A methionine sits amid the strands of this binding site, with small alanines nearby and charged residues farther out. The site belongs to a DUF2948 family protein from Geminicoccus, and the binder facing it is a helical minibinder of 94 residues.

Target sequence: MAEKRVRLQATDVEDLAVIAAFLQDARTCVAEMAYDPAAGRFMIAFIRYRREQYRDTTRCEGLTECSSALVVDEVAKVRYRGIDETARLAELNLLTIATEPAPGTDLFVDLVFAGQGTIRLQVPAVRAKLDDFSDPVPCQISPCDHFNAA

Starting binder: SSLSPEERENLQRAVELAAEFAEAARSAAAAPDDPNPLFGRPGEVFYERLYRDALGGDPELEEAFAEMFTEYAINERGWTEEQVEETLRLVFDR

Modelled complex:
Amino acid sequence: MAEKRVRLQATDVEDLAVIAAFLQDARTCVAEMAYDPAAGRFMIAFIRYRREQYRDTTRCEGLTECSSALVVDEVAKVRYRGIDETARLAELNLLTIATEPAPGTDLFVDLVFAGQGTIRLQVPAVRAKLDDFSDPVPCQISPCDHFNAA
Amino acid sequence: SSLSPEERENLQRAVELAAEFAEAARSAAAAPDDPNPLFGRPGEVFYERLYRDALGGDPELEEAFAEMFTEYAINERGWTEEQVEETLRLVFDR
């Protein structure tokens, strides 16, 4: 069977947690982020590990990676901290996506990066998607190997 | 056409992403009162990655992308021909 590209939608916090698991340790940079304030659309491209190819998600031999886009809709405001916006090509590693209550019935959706960087999206509800846009390739650096390489 | 249905579906996803990124960059550039320093033009890294990863230097995929993008952007998103050419230049000028 041809390997299936991931195409996920999220309409609640639980769905978003699934997307966050698919994006664990994914790599990006500032130059790959976009926000359309007129459409309320936040977009970010990642290189993500395809851990779902194994039942044991800690398994690394033969692990592949692919390009994937996260799109979050109805984003009323984007704030950030701990990110040097002038270092547009510096690598950022996503640790997780967290949610917190915001004023009224809104939610904060936080993209939490290694090294204390955070992007905070304010939304009235979770509406997001994750779309792979490349075929898988062997990982450039395995997440299991970074302990050995250090 | 020689593209499989899967290849065409994958290209359509890439076409939509490229259009959405380009619109976001134009929208951010047009917001003079409160520019967010994190955003601006879509980074050339995104278009380089889209070109490399979605098209892979395959002339058949490149031709299909350009045709599908032009039709989508004009007919579905109401772009001008100038907007289409600008975005295609960002994708293909490597």
């Amino acid at each position: 069977m041809a390997e299936k590209r991931v195409r996920l939608q999220a309409t609640d916090v639980e769905d978003l947690a699934v997307i966050a698991a698919f994006l664990q340790d994914a790599r990006t940079c500032v130059a790959e982020m976009a926000y359309d304030p007129a459409a309320g659309r936040f977009m970010i491209a990642f290189i993500r590990y395809r851990r779902e190819q194994y039942r044991d998600t800690t398994r690394c031999e033969g692990l592949t990676e692919c390009s994937s886009a996260l799109v979050v809709d109805e984003v009323a405001k984007v704030r950030y901290r701990g990110i040097d916006e002038t270092a547009r090509l510096a690598e950022l590693n996503l640790l997780t996506i967290a949610t917190e209550p915001a004023p009224g019935t809104d939610l904060f959706v936080d993209l939490v990066f290694a090294g204390q960087g955070t992007i905070r999206l304010q939304v009235p509800a979770v509406r997001a998607k994750l779309d792979d846009f490349s075929d898988p390739v062997p990982c450039q650096i395995s997440p299991c190997d970074h302990f050995n390489a250090a | 056409s020689s593209l499989s249905p899967e290849e065409r579906e994958n290209l359509q996803r890439a076409v939509e992403l490229a259009a959405e990124f380009a619109e976001a960059a134009r929208s951010a550039a047009a917001a003079p009162d409160d520019p967010n320093p994190l955003f601006g033009r879509p980074g050339e890294v995104f278009y380089e990655r889209l070109y490399r990863d979605a098209l892979g230097g395959d002339p058949e995929l490149e031709e299909a992308f350009a045709e599908m993008f032009t039709e989508y952007a004009i007919n579905e998103r109401g772009w001008t021909e100038e907007q289409v050419e600008e975005t295609l230049r960002l994708v293909f000028d490597r």

All structures and changes in binding described here are computed, not measured.

The binder's first helix lies across that methionine, target M43. The following loop reaches target V30 to Y35, and the second helix covers target E32, S67 and F133. Each round makes one or two replacements in the current lead, the best design so far, which is initially the starting binder.

Does R49F, in the binder's second helix, improve binding, or is it a liability?

Result: It is a predicted liability. R49 forms a salt bridge with target E32 and rests against target I47, S67 and F133. Phenylalanine touches E32 and I47, but it cannot pair with a charge and misses the other two. This spot appears to suit a long, positive side chain.

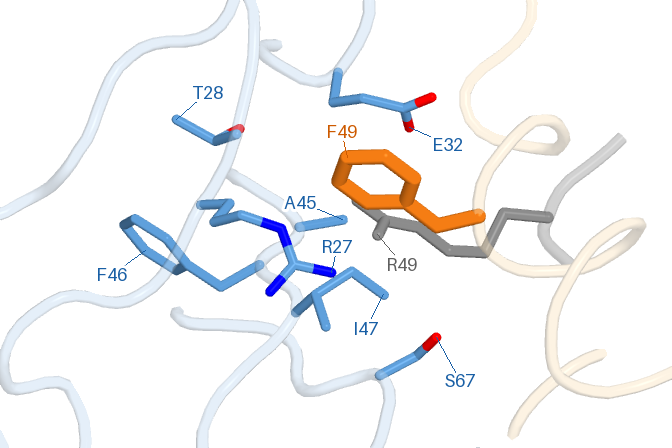
R49F is shown with the old side chain in gray, the new one in orange, and target residues including E32, I47 and S67 in blue. Only one of the repeated predictions is pictured each time, with dashes for its possible hydrogen bonds; some don't hold up in repeat predictions, and the text doesn't count them.

How do F21R in the first helix and F46L in the second alter the interaction with the target?

Result: The predicted interaction is greatly diminished. Binder F21 originally covers target A34 and M43, while binder F46 meets target A45. The variant cannot be placed reliably, so its contacts are unknown. Burying a charge on a nonpolar patch is a plausible cost, but either replacement could be responsible.

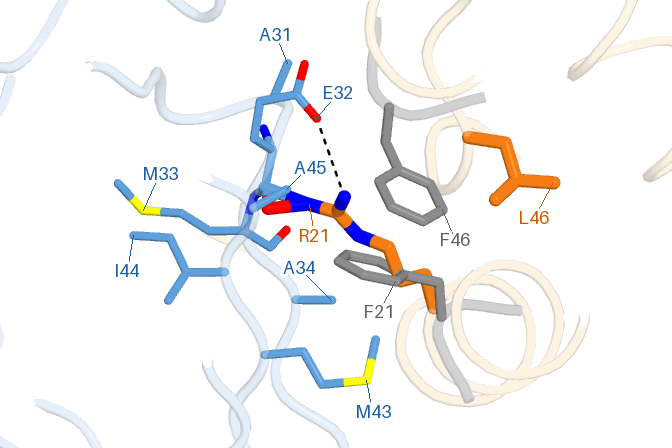
F21R and F46L are shown with target A34, M43 and A45.

Is the variant with D53E in the second helix and E85A in the fourth predicted to strengthen or weaken binding?

Result: Neither; predicted binding stays about the same. D53 hydrogen-bonds to target S67 and lies against S134, whereas the longer glutamate only grazes those serines and target F133. Binder position 85 has no lasting contact in either form. The pair is not kept.

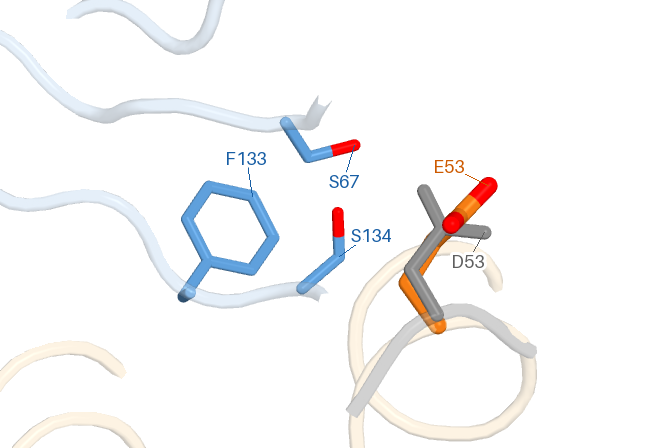
D53E is shown beside target S67, F133 and S134.

Could E9Q and A24L, both in the first helix, boost binding?

Result: No, they are expected to reduce it sharply. Glutamine gives up E9's salt bridge with target R7. A24 sits against target A34 and D36, and leucine extends to Y35 and R41 as well, while binder E20 loses its packing against target R41 and M43. Crowding may shift the helix, though this round cannot separate that from the lost charge pair.

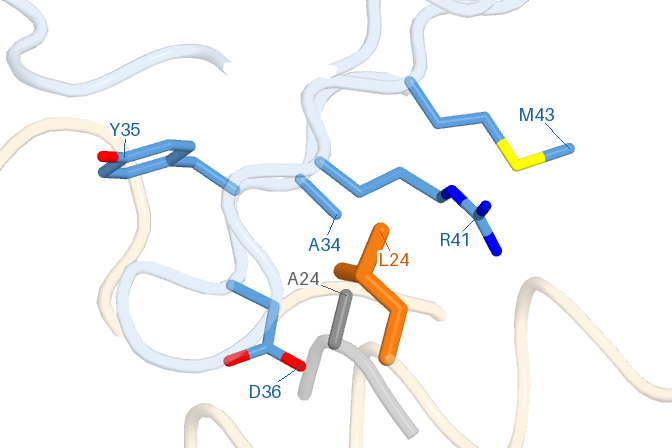
A24L is shown among target A34, Y35, D36, R41 and M43.

Does pairing F39W in the loop with V45N in the second helix improve binding, or is it a liability?

Result: Neither; it is predicted to be neutral. Tryptophan keeps F39's contacts with target A34, Y35, F42 and V78 but loses M33. Valine lies against target A31 and E32, while asparagine only brushes A31 and L89. The loop's backbone gains hydrogen bonds to target R88, and binder N36 loses its bond to V78. Gains and losses may cancel, and the current lead stands.

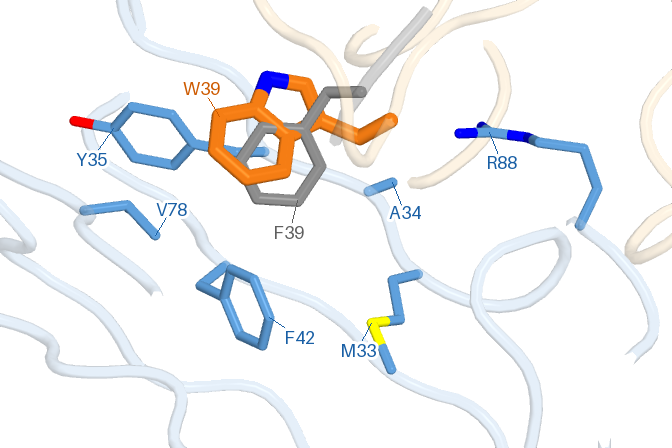
F39W is shown with target M33, A34, Y35, F42 and V78.

How does R41Y, in the binder's loop, alter the interaction?

Result: It leaves the modelled interaction essentially unaltered. The arginine hardly reaches target R88, whereas tyrosine rests against it and adds a hydrogen bond through the backbone. These extra contacts bring no clear benefit, and the replacement is set aside.

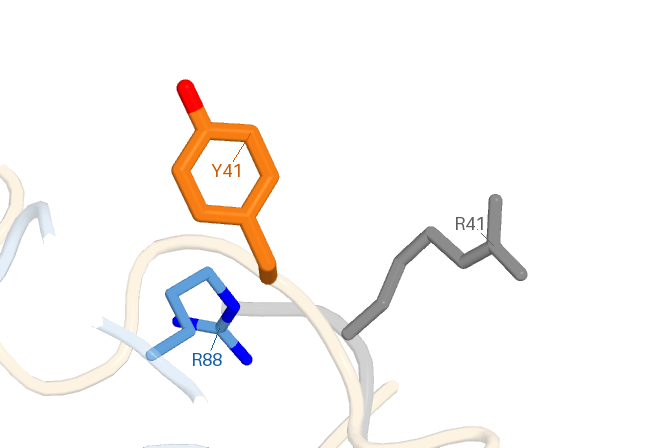
Binder R41Y is shown next to target R88.

Is the loop variant N36L predicted to strengthen or weaken binding?

Result: It is predicted to weaken it. Binder N36 hydrogen-bonds to the backbone of target V78. Leucine trades that bond for nonpolar contact with target V78 and Y80, and binder R41 ends up near the similarly charged target R88. A greasy side chain may be a poor neighbor for exposed backbone at this strand.

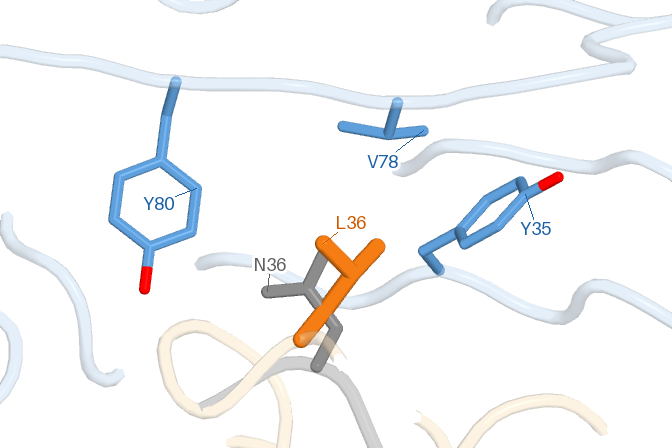
N36L is shown near target Y35, V78 and Y80.

Could R41K, in the same binder loop, boost binding?

Result: No, computed binding stays level. Lysine keeps the positive charge and, like arginine, only skims target R88. Hydrogen bonds appear elsewhere, including one from binder L38's backbone to R88, but the current lead is unchanged. With tyrosine also neutral, this position looks tolerant.

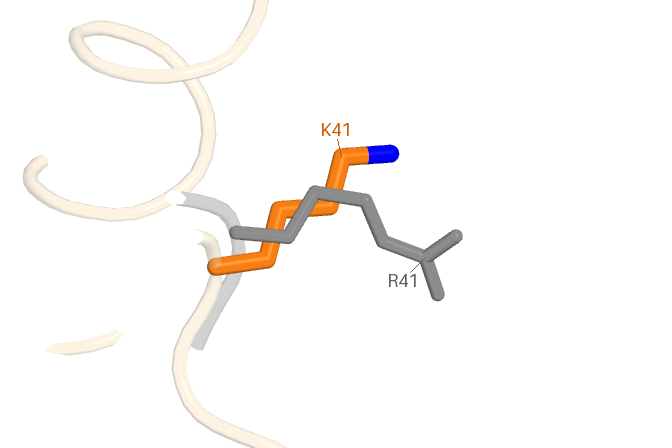
Binder R41K is shown with no target residue close enough to draw.

Does R13E, in the first helix, improve binding, or is it a liability?

Result: Neither; the prediction is neutral. R13 leans on target R7 and lies near the positive charges of both R7 and K129. Glutamate escapes those but finds the negative target D131, so reversing the charge may simply exchange one repulsion for another.

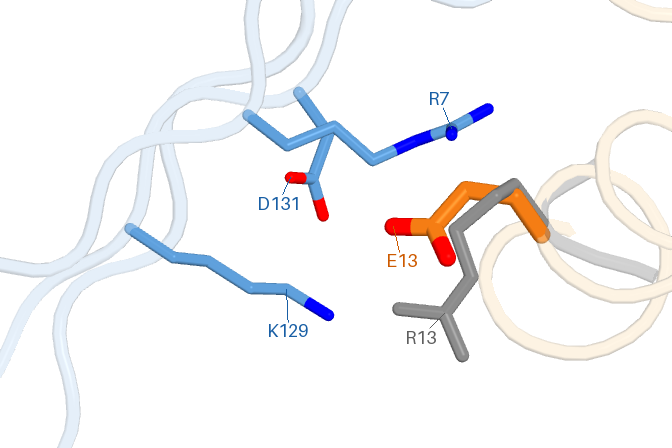
R13E is shown with target R7, K129 and D131.

How does R13F, at the same position, alter the interaction?

Result: The predicted interaction is about the same. Phenylalanine removes the like-charge pairings and lies against target R7 and D131, with a few contacts shifting elsewhere. Since neither reversing nor removing the charge helps, repulsion here is probably not limiting. The current lead keeps R13.

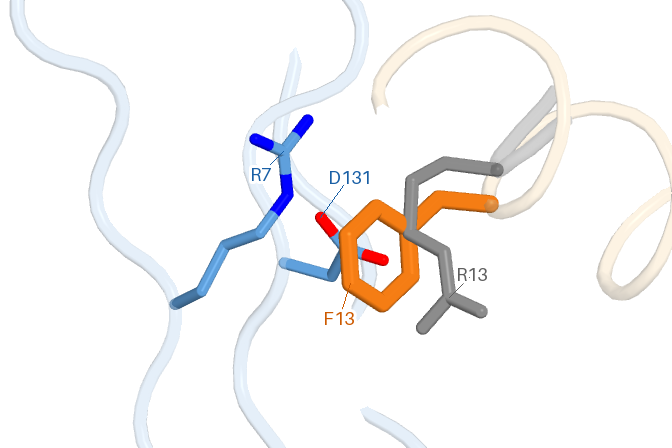
R13F is shown beside target R7 and D131.

Is A24F, in the first helix, predicted to strengthen or weaken binding?

Result: It is predicted to weaken it severely. Alanine's methyl group fits against target A34 and D36, and with phenylalanine no dependable bound arrangement emerges. This round isolates position 24, and it suggests that the helix passes too close to the target to admit a ring.

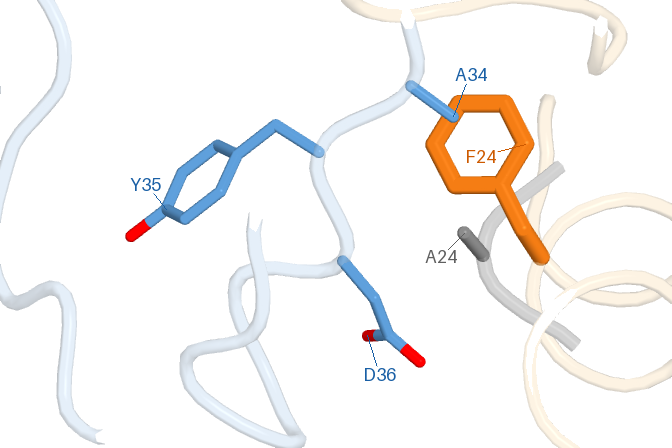
A24F is shown with target A34, Y35 and D36.

Could A24F combined with its neighbor E23K boost binding?

Result: No, the pair is expected to reduce it greatly. Binder E23 lies near the negative target D36, and lysine instead lies near the positive target R41. The ring now has a modelled position, touching target A34, Y35, D36, R41 and M43. Despite that broader contact, every variant that enlarges A24 fares much worse, which points to a lack of room.

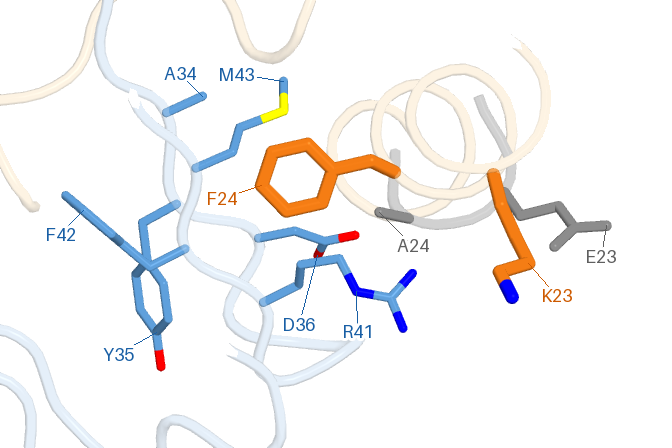
A24F and E23K are shown near target A34, D36, R41 and M43, with the old binder laid onto the new pose.

Does E23Y, in the first helix, improve binding, or is it a liability?

Result: It is a liability in the prediction. Tyrosine replaces the like-charge approach to target D36 with direct packing against it. That looks helpful on paper, so the contacts do not explain the loss.

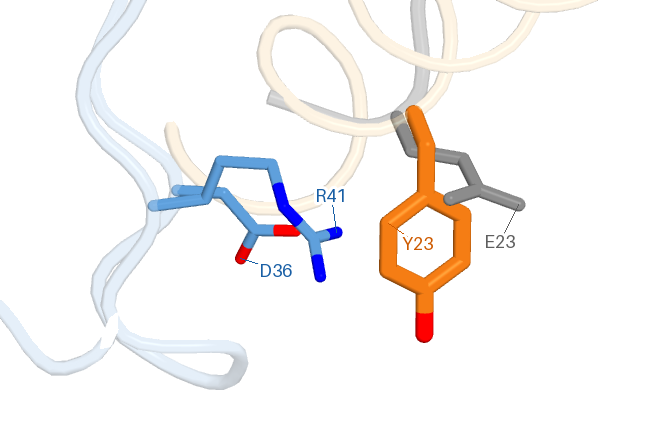
E23Y is shown beside target D36 and R41.

How does F21W, in the first helix, alter the interaction?

Result: The predicted interaction is enhanced. Tryptophan retains phenylalanine's contacts with target A34 and M43 and also reaches I44 and A69. Binder E20 loses touch with M43, while binder R49 gains a hydrogen bond to the backbone of target F46. The larger ring seems to cover this nonpolar patch more fully, and F21W joins the current lead.

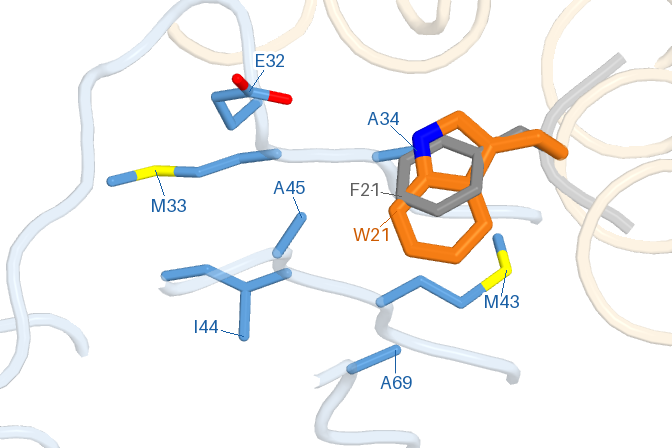
F21W is shown with target A34, M43, I44 and A69.

Is S27R, farther along that helix, predicted to strengthen or weaken binding?

Result: It is predicted to weaken it relative to the new lead. Serine sits against target D36 and hydrogen-bonds to it. Arginine makes a salt bridge there and touches target A38. An exposed charge pair may not repay the cost of fixing a long, flexible side chain where a short one already fits.

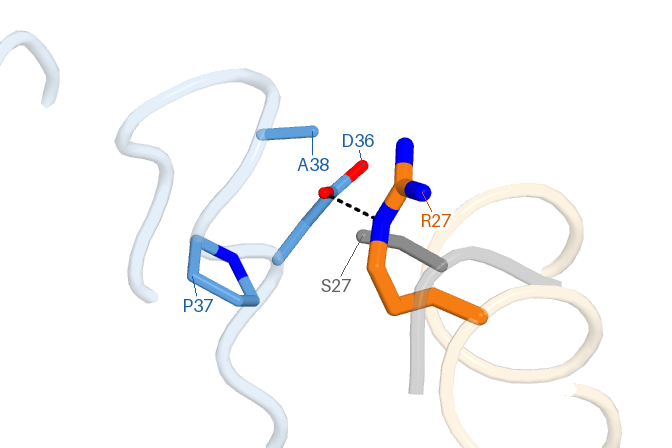
S27R is shown near target D36, P37 and A38.

Could W21H, in the first helix, boost binding?

Result: No, it is expected to cause a large drop. Of the target residues that tryptophan covers, histidine holds only M43. Other contacts vanish too, including a salt bridge from binder E23 to target R41. Histidine is smaller and more polar, and together with the earlier variants it suggests that this patch prefers a large, hydrophobic ring. W21 stays.

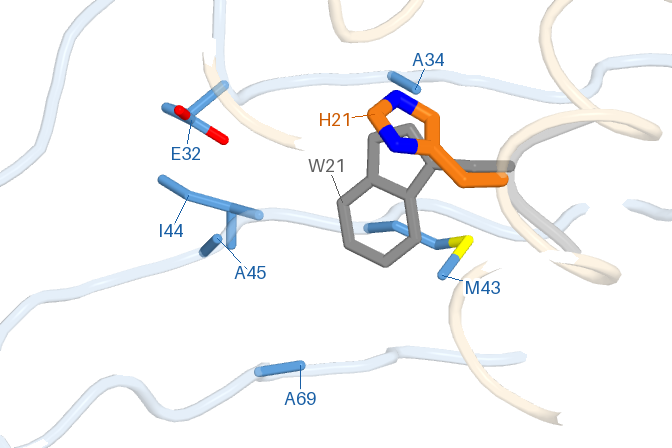
W21H is shown among target A34, M43, I44 and A69.

Does D53I, in the second helix, improve binding, or is it a liability?

Result: It is a computed liability. Isoleucine loses aspartate's hydrogen bond to target S67 and makes only glancing contact with S67 and S134. Binder R49 also loses its bond to the target backbone. The earlier glutamate variant gives up the S67 bond without evident cost, so polarity or negative charge may matter more than that particular bond.

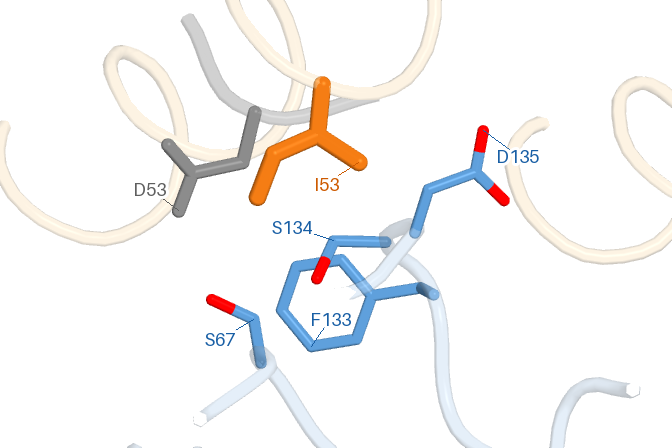
D53I is shown with target S67, F133, S134 and D135.

How do N36D in the loop and V45A in the second helix alter the interaction?

Result: The modelled interaction is enhanced, and both replacements enter the current lead. Aspartate drops N36's bond to target V78 and has no persistent target contact. Alanine loses valine's contact with target E32 but stays against A31 and forms a backbone-to-backbone hydrogen bond with it. Similar bonds join binder G43 to target M33 and binder E44 to A31, and binder R41's backbone bonds to target R88, although binder L38 and S27 lose some packing. A smaller side chain may let the backbones approach, or aspartate may reshape the loop; neither is tested alone.

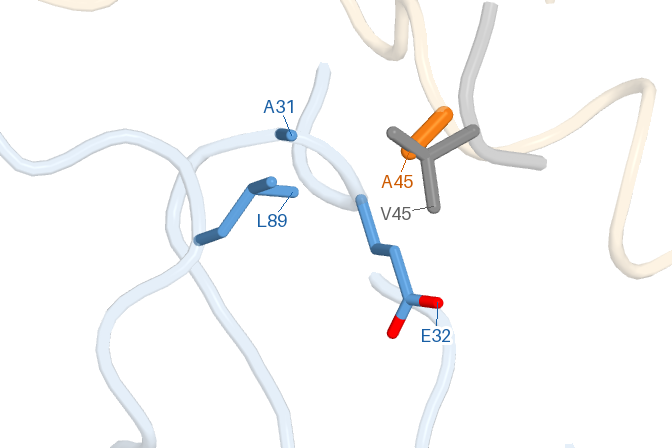
V45A is shown beside target A31, E32 and L89.

The best design overall carries F21W, N36D and V45A. It has a confidently modelled interface and is predicted to bind far better than the starting binder.

Final binder: SSLSPEERENLQRAVELAAEWAEAARSAAAAPDDPDPLFGRPGEAFYERLYRDALGGDPELEEAFAEMFTEYAINERGWTEEQVEETLRLVFDR

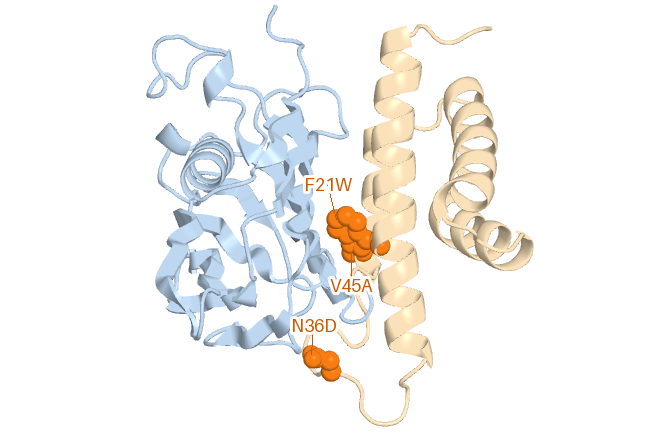
The whole final complex is shown with the target in pale blue, the binder in pale orange, and side chains that differ from the start as orange spheres.

For this target, the predictions favor a large aromatic side chain at binder position 21, with tryptophan the best of those tried, spanning target A34, M43, I44 and A69. Along the same helix they favor a small alanine at 24, a short hydrogen-bonding serine at 27 and glutamate at 23. In the second helix they favor arginine at 49, facing target E32, and an acidic residue at 53, near target S67.

Between the helices, binder L38 and F39 supply nonpolar contact, and aspartate at 36 with alanine at 45 is favored as a pair, accompanied by new backbone bonds to target A31 and M33. Binder positions 13 and 41 tolerate the replacements tried. The predictions argue most strongly against bulk at 24 and a smaller polar or charged residue at 21, and they also disfavor arginine at 27 and the hydrophobic or aromatic replacements tried at 23, 36, 49 and 53.